# A nanobody against the acidic surface of RraB

The ribonuclease E inhibitor RraB of Citromicrobium bathyomarinum presents a surface rich in carboxylates, interspersed with aliphatic and aromatic groups. A binder must cover the nonpolar patches while accommodating charges that are costly to strip of water. The site spans a helix, a sheet and neighboring loops.

Target sequence: MSVSDERLAAEWATDDEVLRSLASNGDQPEIVRSVDVSFIGDQHQLEALAKDFQADGFELAYWSETDAGEPWLFLKRIQKSDRATIHSMTRRCLQAAEEFGVEHDGWGCMAHNANGPIDNENPA

Starting nanobody: QVQLVESGGGLVQAGGSLRLSCAASGRTDSVNIVGWFRQAPGKEREIVGAISQRYGLTYYADSVRGRVTISRDYAQNTVYLQMNSLKPEDTAVYYCAARRRFGFRGIELPGEYDYWGQGTQVTVSS

Computed backbone of the complex, before any changes:
Amino acid sequence: MSVSDERLAAEWATDDEVLRSLASNGDQPEIVRSVDVSFIGDQHQLEALAKDFQADGFELAYWSETDAGEPWLFLKRIQKSDRATIHSMTRRCLQAAEEFGVEHDGWGCMAHNANGPIDNENPA
Amino acid sequence: QVQLVESGGGLVQAGGSLRLSCAASGRTDSVNIVGWFRQAPGKEREIVGAISQRYGLTYYADSVRGRVTISRDYAQNTVYLQMNSLKPEDTAVYYCAARRRFGFRGIELPGEYDYWGQGTQVTVSS
Repeated sequence: MSVSDERLAAEWATDDEVLRSLASNGDQPEIVRSVDVSFIGDQHQLEALAKDFQADGFELAYWSETDAGEPWLFLKRIQKSDRATIHSMTRRCLQAAEEFGVEHDGWGCMAHNANGPIDNENPA
Repeated sequence: QVQLVESGGGLVQAGGSLRLSCAASGRTDSVNIVGWFRQAPGKEREIVGAISQRYGLTYYADSVRGRVTISRDYAQNTVYLQMNSLKPEDTAVYYCAARRRFGFRGIELPGEYDYWGQGTQVTVSS
């Protein structure tokens, strides 16, 4: 519900760090790709969050759990990685984390160029 | 639940290169970020760089300005730190660290990492 301007600005600064990393890895932000968001918290609250996020085009990617056995939800959406889209996504995630009493764990995606996804798995 | 073992440290001449390895074992499926840190005598532990396990995205501290490359071998649960153009100020104990946190928030902060290796010494002579 109420995410402070200060908290939002701090999280948007972190988004900009990830966007900088994507750019340095050759990302072209106008290319659509699968973007993951994740949350940690109570199973029932996370299930309710996942249903609520369907209206925003998110679908279940998978479930996991932390070392402590906490439920860990991953959702995905096909989208661009441009700054405005990512900042809007983060605002939505922070609002949902507050509303459902869960932790927003972050987001990620593969860098993409015209040839598809870019991966740093090759040995240097 | 995750064990990290660094290797590849040693003595190297200034201008030389060195490749460090971080082998992970245990519950490695819960690790989202692997970071490399270093600690010189009398200094605080500082980030060198990091790599996301799911996406292969890399982060580098400004202090290593294009002299390091982090890569991974996903099948062997191993992360590498290639260091080139080494300087005496790169002398430090280098640590591999891993964390569950998915995003990059606090990626440079040692307190954000859940598991640590014991470190490997790198000494760069002039």

Nothing here is measured in the laboratory: both the structures and the effects of mutations are computational predictions. Residues are numbered sequentially along each chain, without an antibody numbering scheme. Every mutation is in the binder and is made on the template, meaning the best design so far.

At the outset, the binder's CDR2 reaches the target's helix and sheet, CDR3 lies across both, and CDR1 touches the target loop containing D67.

## CDR1 and CDR2 at the edges of the site

Trial 1 models R27H, S30G, I51T and Y55H together, and they appear to leave binding essentially unaffected. In CDR2, H55 keeps the tyrosine's hydrogen bond to target D36 and its packing on D36, G108, C109 and M110, and adds a bond to the C109 backbone. CDR1 loses the hydrogen bond from S30 to target D67, while positions 27 and 51 give up only marginal contacts. Another polar ring seems acceptable at 55, although gains and losses could cancel. The template is unchanged.

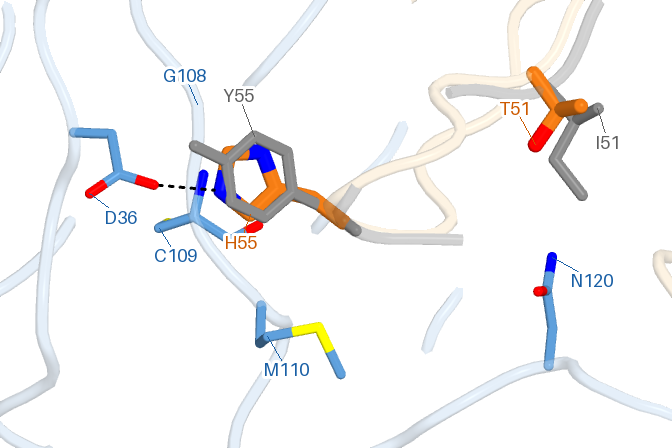
Y55H and I51T near target D36, G108, C109, M110 and N120, with old side chains in gray, new ones in orange and target residues in blue. These views use one predicted model apiece and draw its polar contacts as dashes; the text counts only contacts that most of the models share.

Trial 2 tests mutant G56D, and predicted binding is enhanced. The CDR2 glycine offers only a backbone hydrogen bond to target N120. Aspartate packs on N120, bonds to its backbone, and uses its own backbone to reach target N25. Binder Y59 and R65 also settle against target E17 and R20. These additions presumably outweigh the like charge of nearby target D119 and the loss of two links, binder T58 to N25 and binder R72 to D119. G56D enters the template.

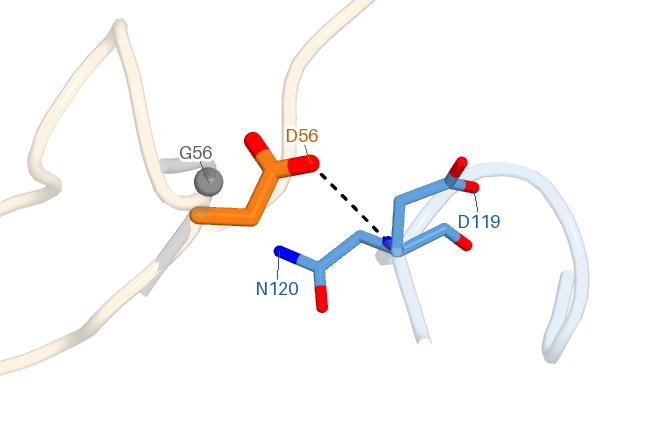
G56D beside target D119 and N120.

## The D67 loop and the helix flank

In trial 3, R100E is expected to improve binding. This CDR3 arginine forms a salt bridge with target D67, packs on D67 and W72, and bonds to the E65 backbone. Glutamate instead packs on target T66 and D67 and hydrogen-bonds to the D67 backbone. Charge alone would predict the opposite result, so the fit against the loop backbone may matter more than an exposed salt bridge. R100E is carried forward.

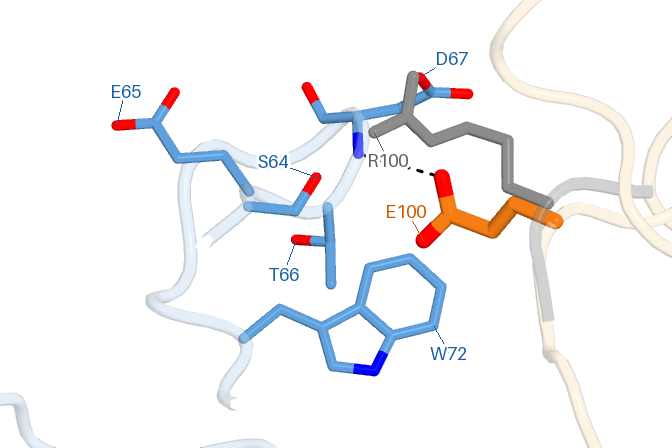
R100E with target S64, E65, T66, D67 and W72.

In trial 4, Y59L, when placed in the template, shifts predicted binding unfavorably. Both CDR2 side chains pack on target E17, but with leucine present, binder F104 loses its own contact with E17 and binder Y115 its bond to target D67. The flat ring may support neighboring packing better than a branched chain does. Y59 stays.

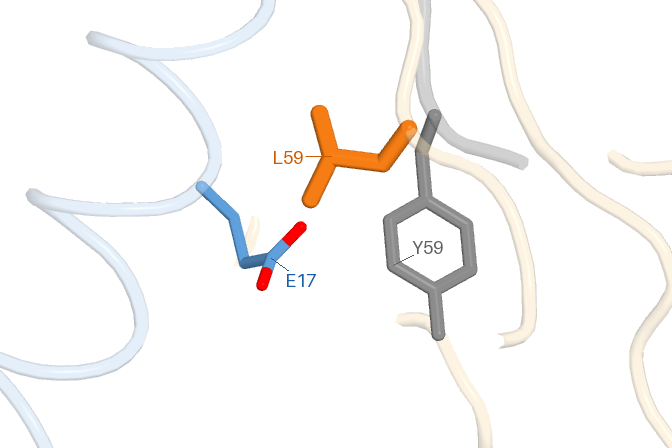
Y59L against target E17.

In trial 5, the binder bearing D56Q is predicted to engage the target about as tightly as the template does. Glutamine preserves the backbone bond to target N25, still bonds to N120, adds a bond to D119, and packs on E121 instead of N120. A negative charge therefore seems unnecessary here. The template keeps D56.

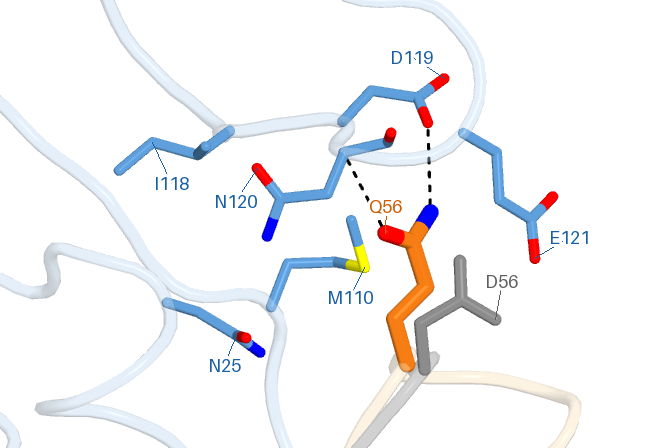
Q56 replacing D56 among target N25, M110, I118, D119, N120 and E121.

Trial 6 models S30V, which appears to have little effect on binding. In the current template this CDR1 serine only grazes target D67, and valine makes no persistent contact. The bond from binder Y115 to D67 disappears, but so does the close approach of like charges between binder E100 and D67. The mutation is not adopted.

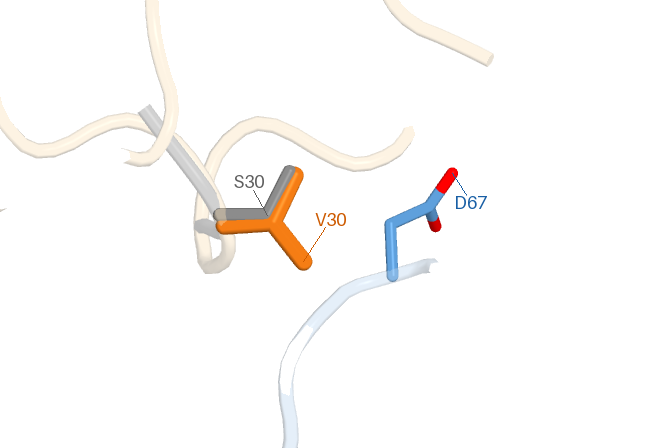
S30V near target D67.

## CDR3 on the sheet and its adjoining loop

Trial 7 tests mutant F102W, and predicted binding is preserved. The CDR3 phenylalanine lies on target S38, F74, G106 and W107. Tryptophan extends this footprint to D36, W72 and G108 and hydrogen-bonds to S38 and D105, but binder G103 loses its backbone pairing with target D105. The patch evidently has room for a larger ring, yet the extra contact brings no clear gain. F102 is retained.

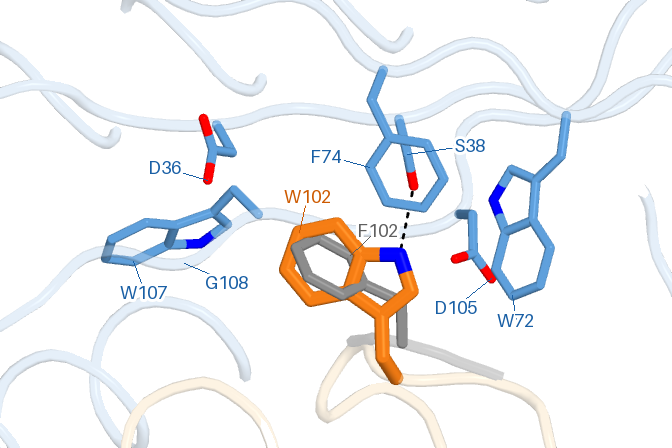
F102W on target D36, S38, W72, F74, D105, W107 and G108.

In trial 8, E100Y is expected to weaken binding greatly. Tyrosine packs on target T66 and W72 but gives up glutamate's hydrogen bond to the D67 backbone. Other contacts go too: binder Y55 packing on target D36, binder D56 bonding to target N25, and binder G103 pairing with target D105. The bulky ring probably disturbs how both loops sit, and the template keeps E100.

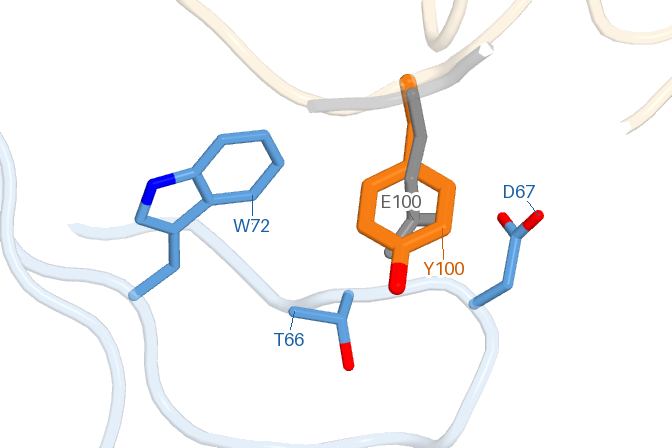
E100Y beside target T66, D67 and W72.

In trial 9, placing S30A in the template leaves predicted binding about where it was. Alanine, like serine, merely brushes target D67. Together with the valine result, this suggests that the hydroxyl contributes little at this edge. S30 remains.

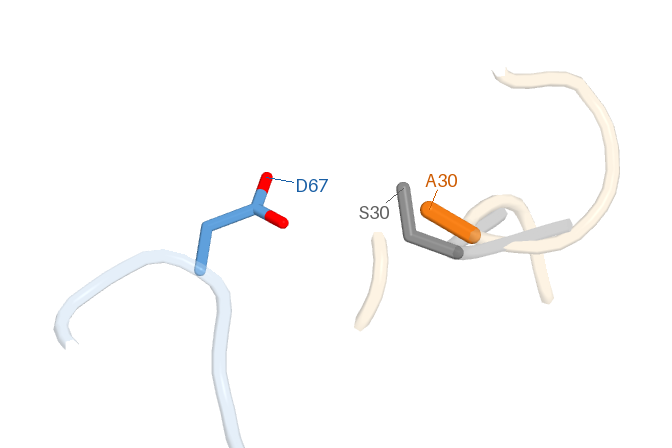
S30A next to target D67.

In trial 10, the binder bearing E100S is predicted to engage the target less tightly than the template does. Serine hardly reaches target D67 and W72, so glutamate's packing and its bond to the loop backbone are lost, as is the pairing of binder G103 with target D105. Removing the like charge apparently cannot repay these losses. The mutation is discarded.

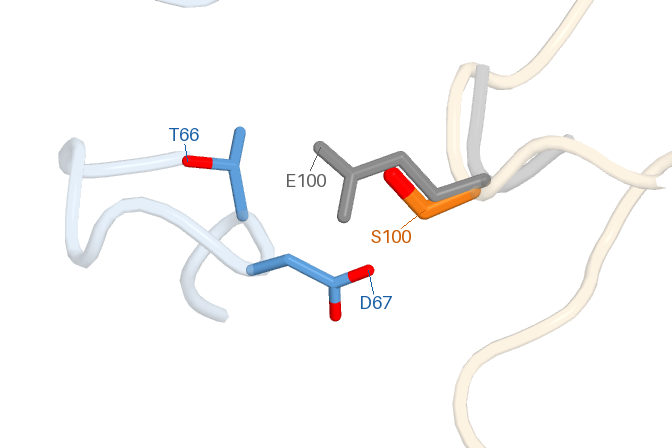
E100S facing target T66 and D67.

## CDR2 and CDR3 across helix and sheet

Trial 11 models Y55F, D56G, R101S and R105D together, and they appear to impair binding severely. The complex cannot be placed with confidence, so new contacts are unknown. The mutations remove the hydroxyl available to target D36, the side chain on target N120, and two CDR3 arginines: R101 bridges to target E103 and D105, and R105 to target E11 and E103. Trading both cations for a neutral residue and an acid plausibly suits this surface poorly, but no single mutation can be blamed. None is kept.

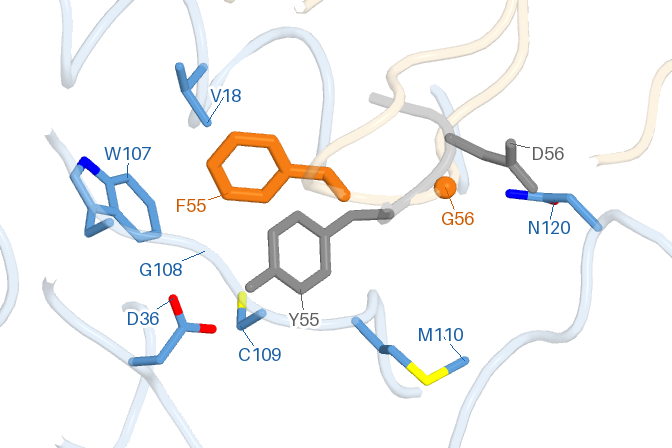
Y55F and D56G with target V18, D36, W107, G108, C109, M110 and N120.

Trial 12 tests mutant F104R, and predicted binding is sharply diminished. This CDR3 phenylalanine packs on E17 and V18 of the target helix. Arginine touches T14 and V18 and forms a salt bridge with E17, but the binder shifts, and its CDR2 loses contacts with target S21, N25 and M110. An ion pair seems a poor substitute for a ring that seats the loop. F104 stays.

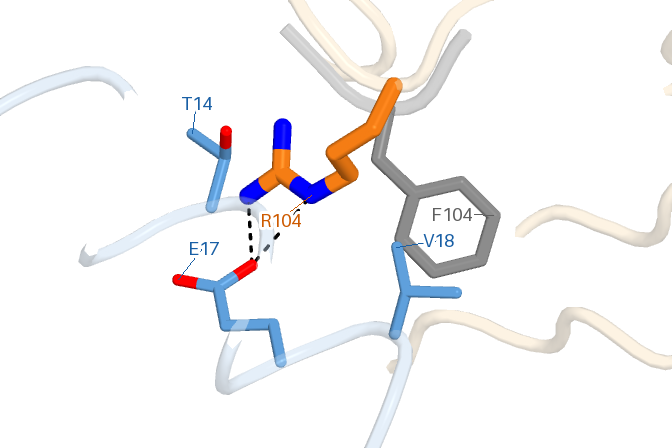
F104R against target T14, E17 and V18.

In trial 13, the combination of D56I, E100D, R101K and F102L is expected to leave binding roughly as it is. I56 keeps the backbone bond to target N25 and packs on D119 instead of N120. D100 retains the bond to the target D67 backbone, and K101 the salt bridge to target E103, though not that to D105. L102 keeps its backbone bond to target D105 but loses the ring's packing on the sheet. Conserved polar contacts may explain the tolerance, although individual effects cannot be separated. The template is unchanged.

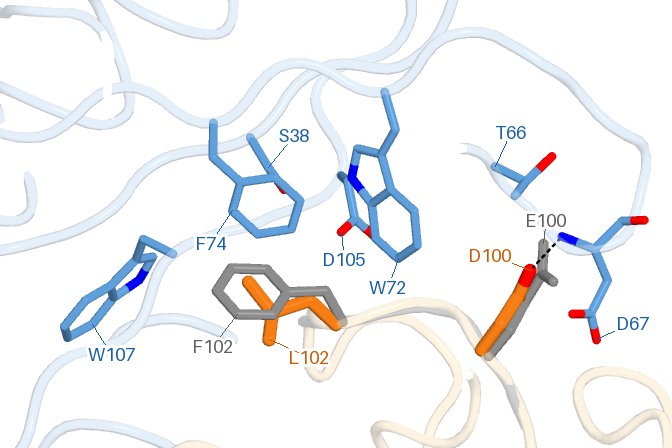
F102L and E100D with target S38, T66, D67, W72, F74, D105 and W107.

In trial 14, F104M, when placed in the template, shifts predicted binding strongly for the worse. Methionine still packs on target V18 but loses phenylalanine's contact with E17. That small difference hardly explains so large an effect. Taken with the arginine result, it suggests that this helix face needs a broad, rigid ring, with hydrophobicity alone being insufficient. F104 is again retained.

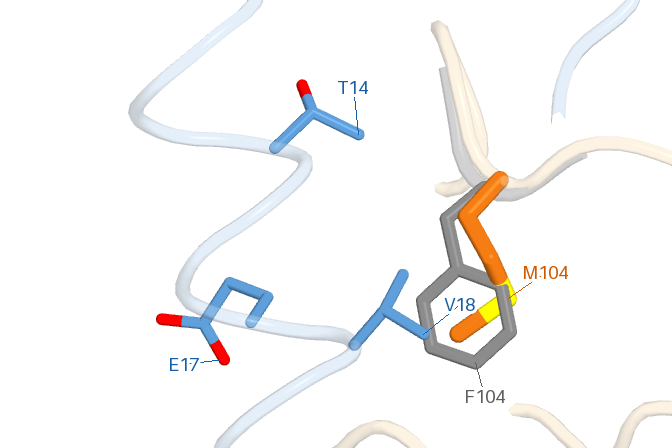
F104M beside target T14, E17 and V18.

In trial 15, the binder bearing D56G, T58Q, F104W and E108G is predicted to engage the target more tightly than the template does. W104 covers target S21 as well as E17 and V18. Q58 keeps threonine's backbone bond to S21 and adds a hydrogen bond to target N25. G56 gives up the contacts with target N120 and only skims N25, while binder R72 regains its salt bridge to target D119. Neither residue at binder position 108 makes a lasting contact. Fuller coverage of the helix is a plausible cause, but the credit belongs to the set, and all four mutations enter the template.

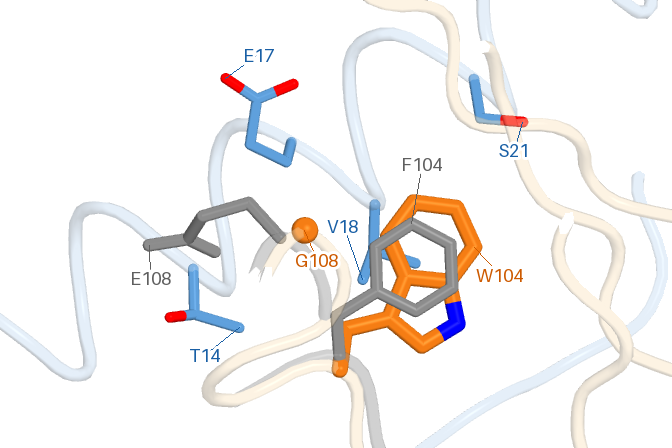
F104W and E108G, shown with target T14, E17, V18 and S21.

## The polar rim of CDR3

Trial 16 models Y115F, which appears to leave binding unaffected. Removing the hydroxyl abolishes the hydrogen bond to target D67, and phenylalanine finds no stable partner. This bond probably adds little, perhaps because water serves the carboxylate equally well. The template keeps Y115.

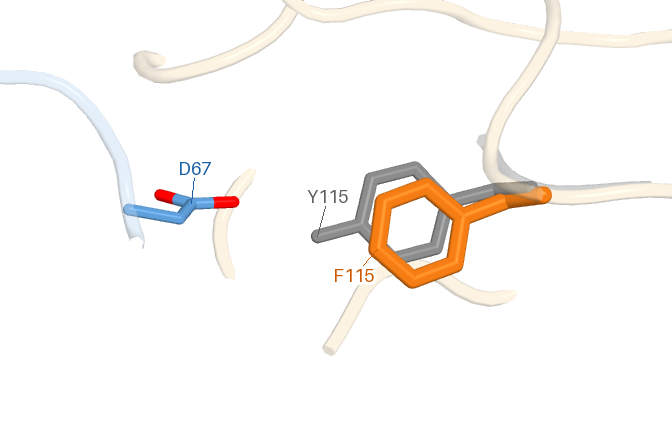
Y115F near target D67.

Trial 17 tests mutant R101K, and predicted binding is preserved. Arginine packs on target I40 and D105 and forms salt bridges with E103 and D105, whereas lysine keeps only the bridge to E103. As in trial 13, one cationic link to this acidic patch seems sufficient. R101 remains.

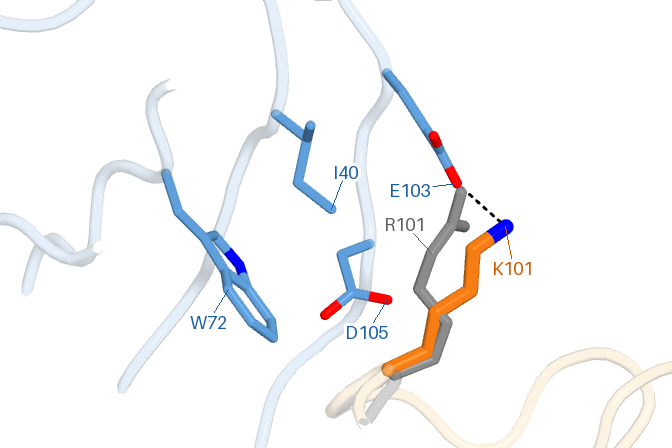
R101K with target I40, W72, E103 and D105.

## What the site asks of a binder

The best design is that of trial 15, which is predicted to bind far better than the starting nanobody and has a confidently modeled interface. It carries T58Q, R100E, F104W and E108G, with position 56 returned to glycine.

Final nanobody: QVQLVESGGGLVQAGGSLRLSCAASGRTDSVNIVGWFRQAPGKEREIVGAISQRYGLQYYADSVRGRVTISRDYAQNTVYLQMNSLKPEDTAVYYCAARERFGWRGIGLPGEYDYWGQGTQVTVSS

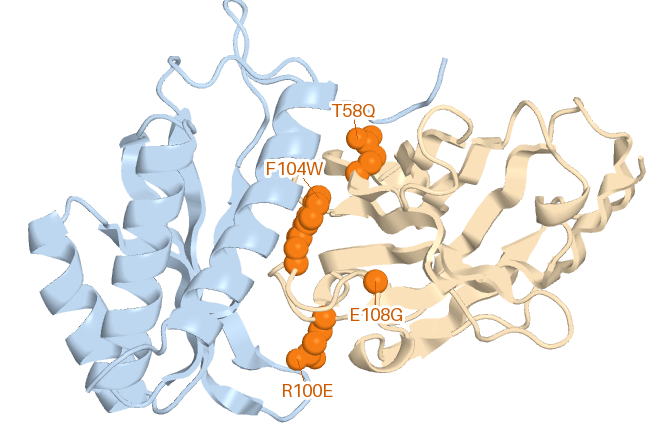
The final complex, with the target in pale blue, the binder in pale orange and side chains that differ from the start as orange spheres.

The predictions favor an aromatic ring at binder position 104 against target E17 and V18, and tyrosine over leucine at 59 on the same helix. At 100 they favor an acid that bonds to the target D67 backbone, despite the like charge. Position 102 accepts phenylalanine or tryptophan on the sheet, and leucine within one combination, while 101 accepts either arginine or lysine facing target E103. The best model also has a polar ring at 55 bonding to target D36, glutamine at 58 reaching target N25, and arginine at 105 near target E103, although none of these is tested alone. Positions 30, 56 and 115 allow more latitude.

The predictions disfavor flexible chains at 104, tyrosine or serine at 100, and the combination that removes both cations at 101 and 105 along with the hydroxyl at 55 and the aspartate at 56. Even on this acidic target, they do not favor adding positive charge at the expense of local fit.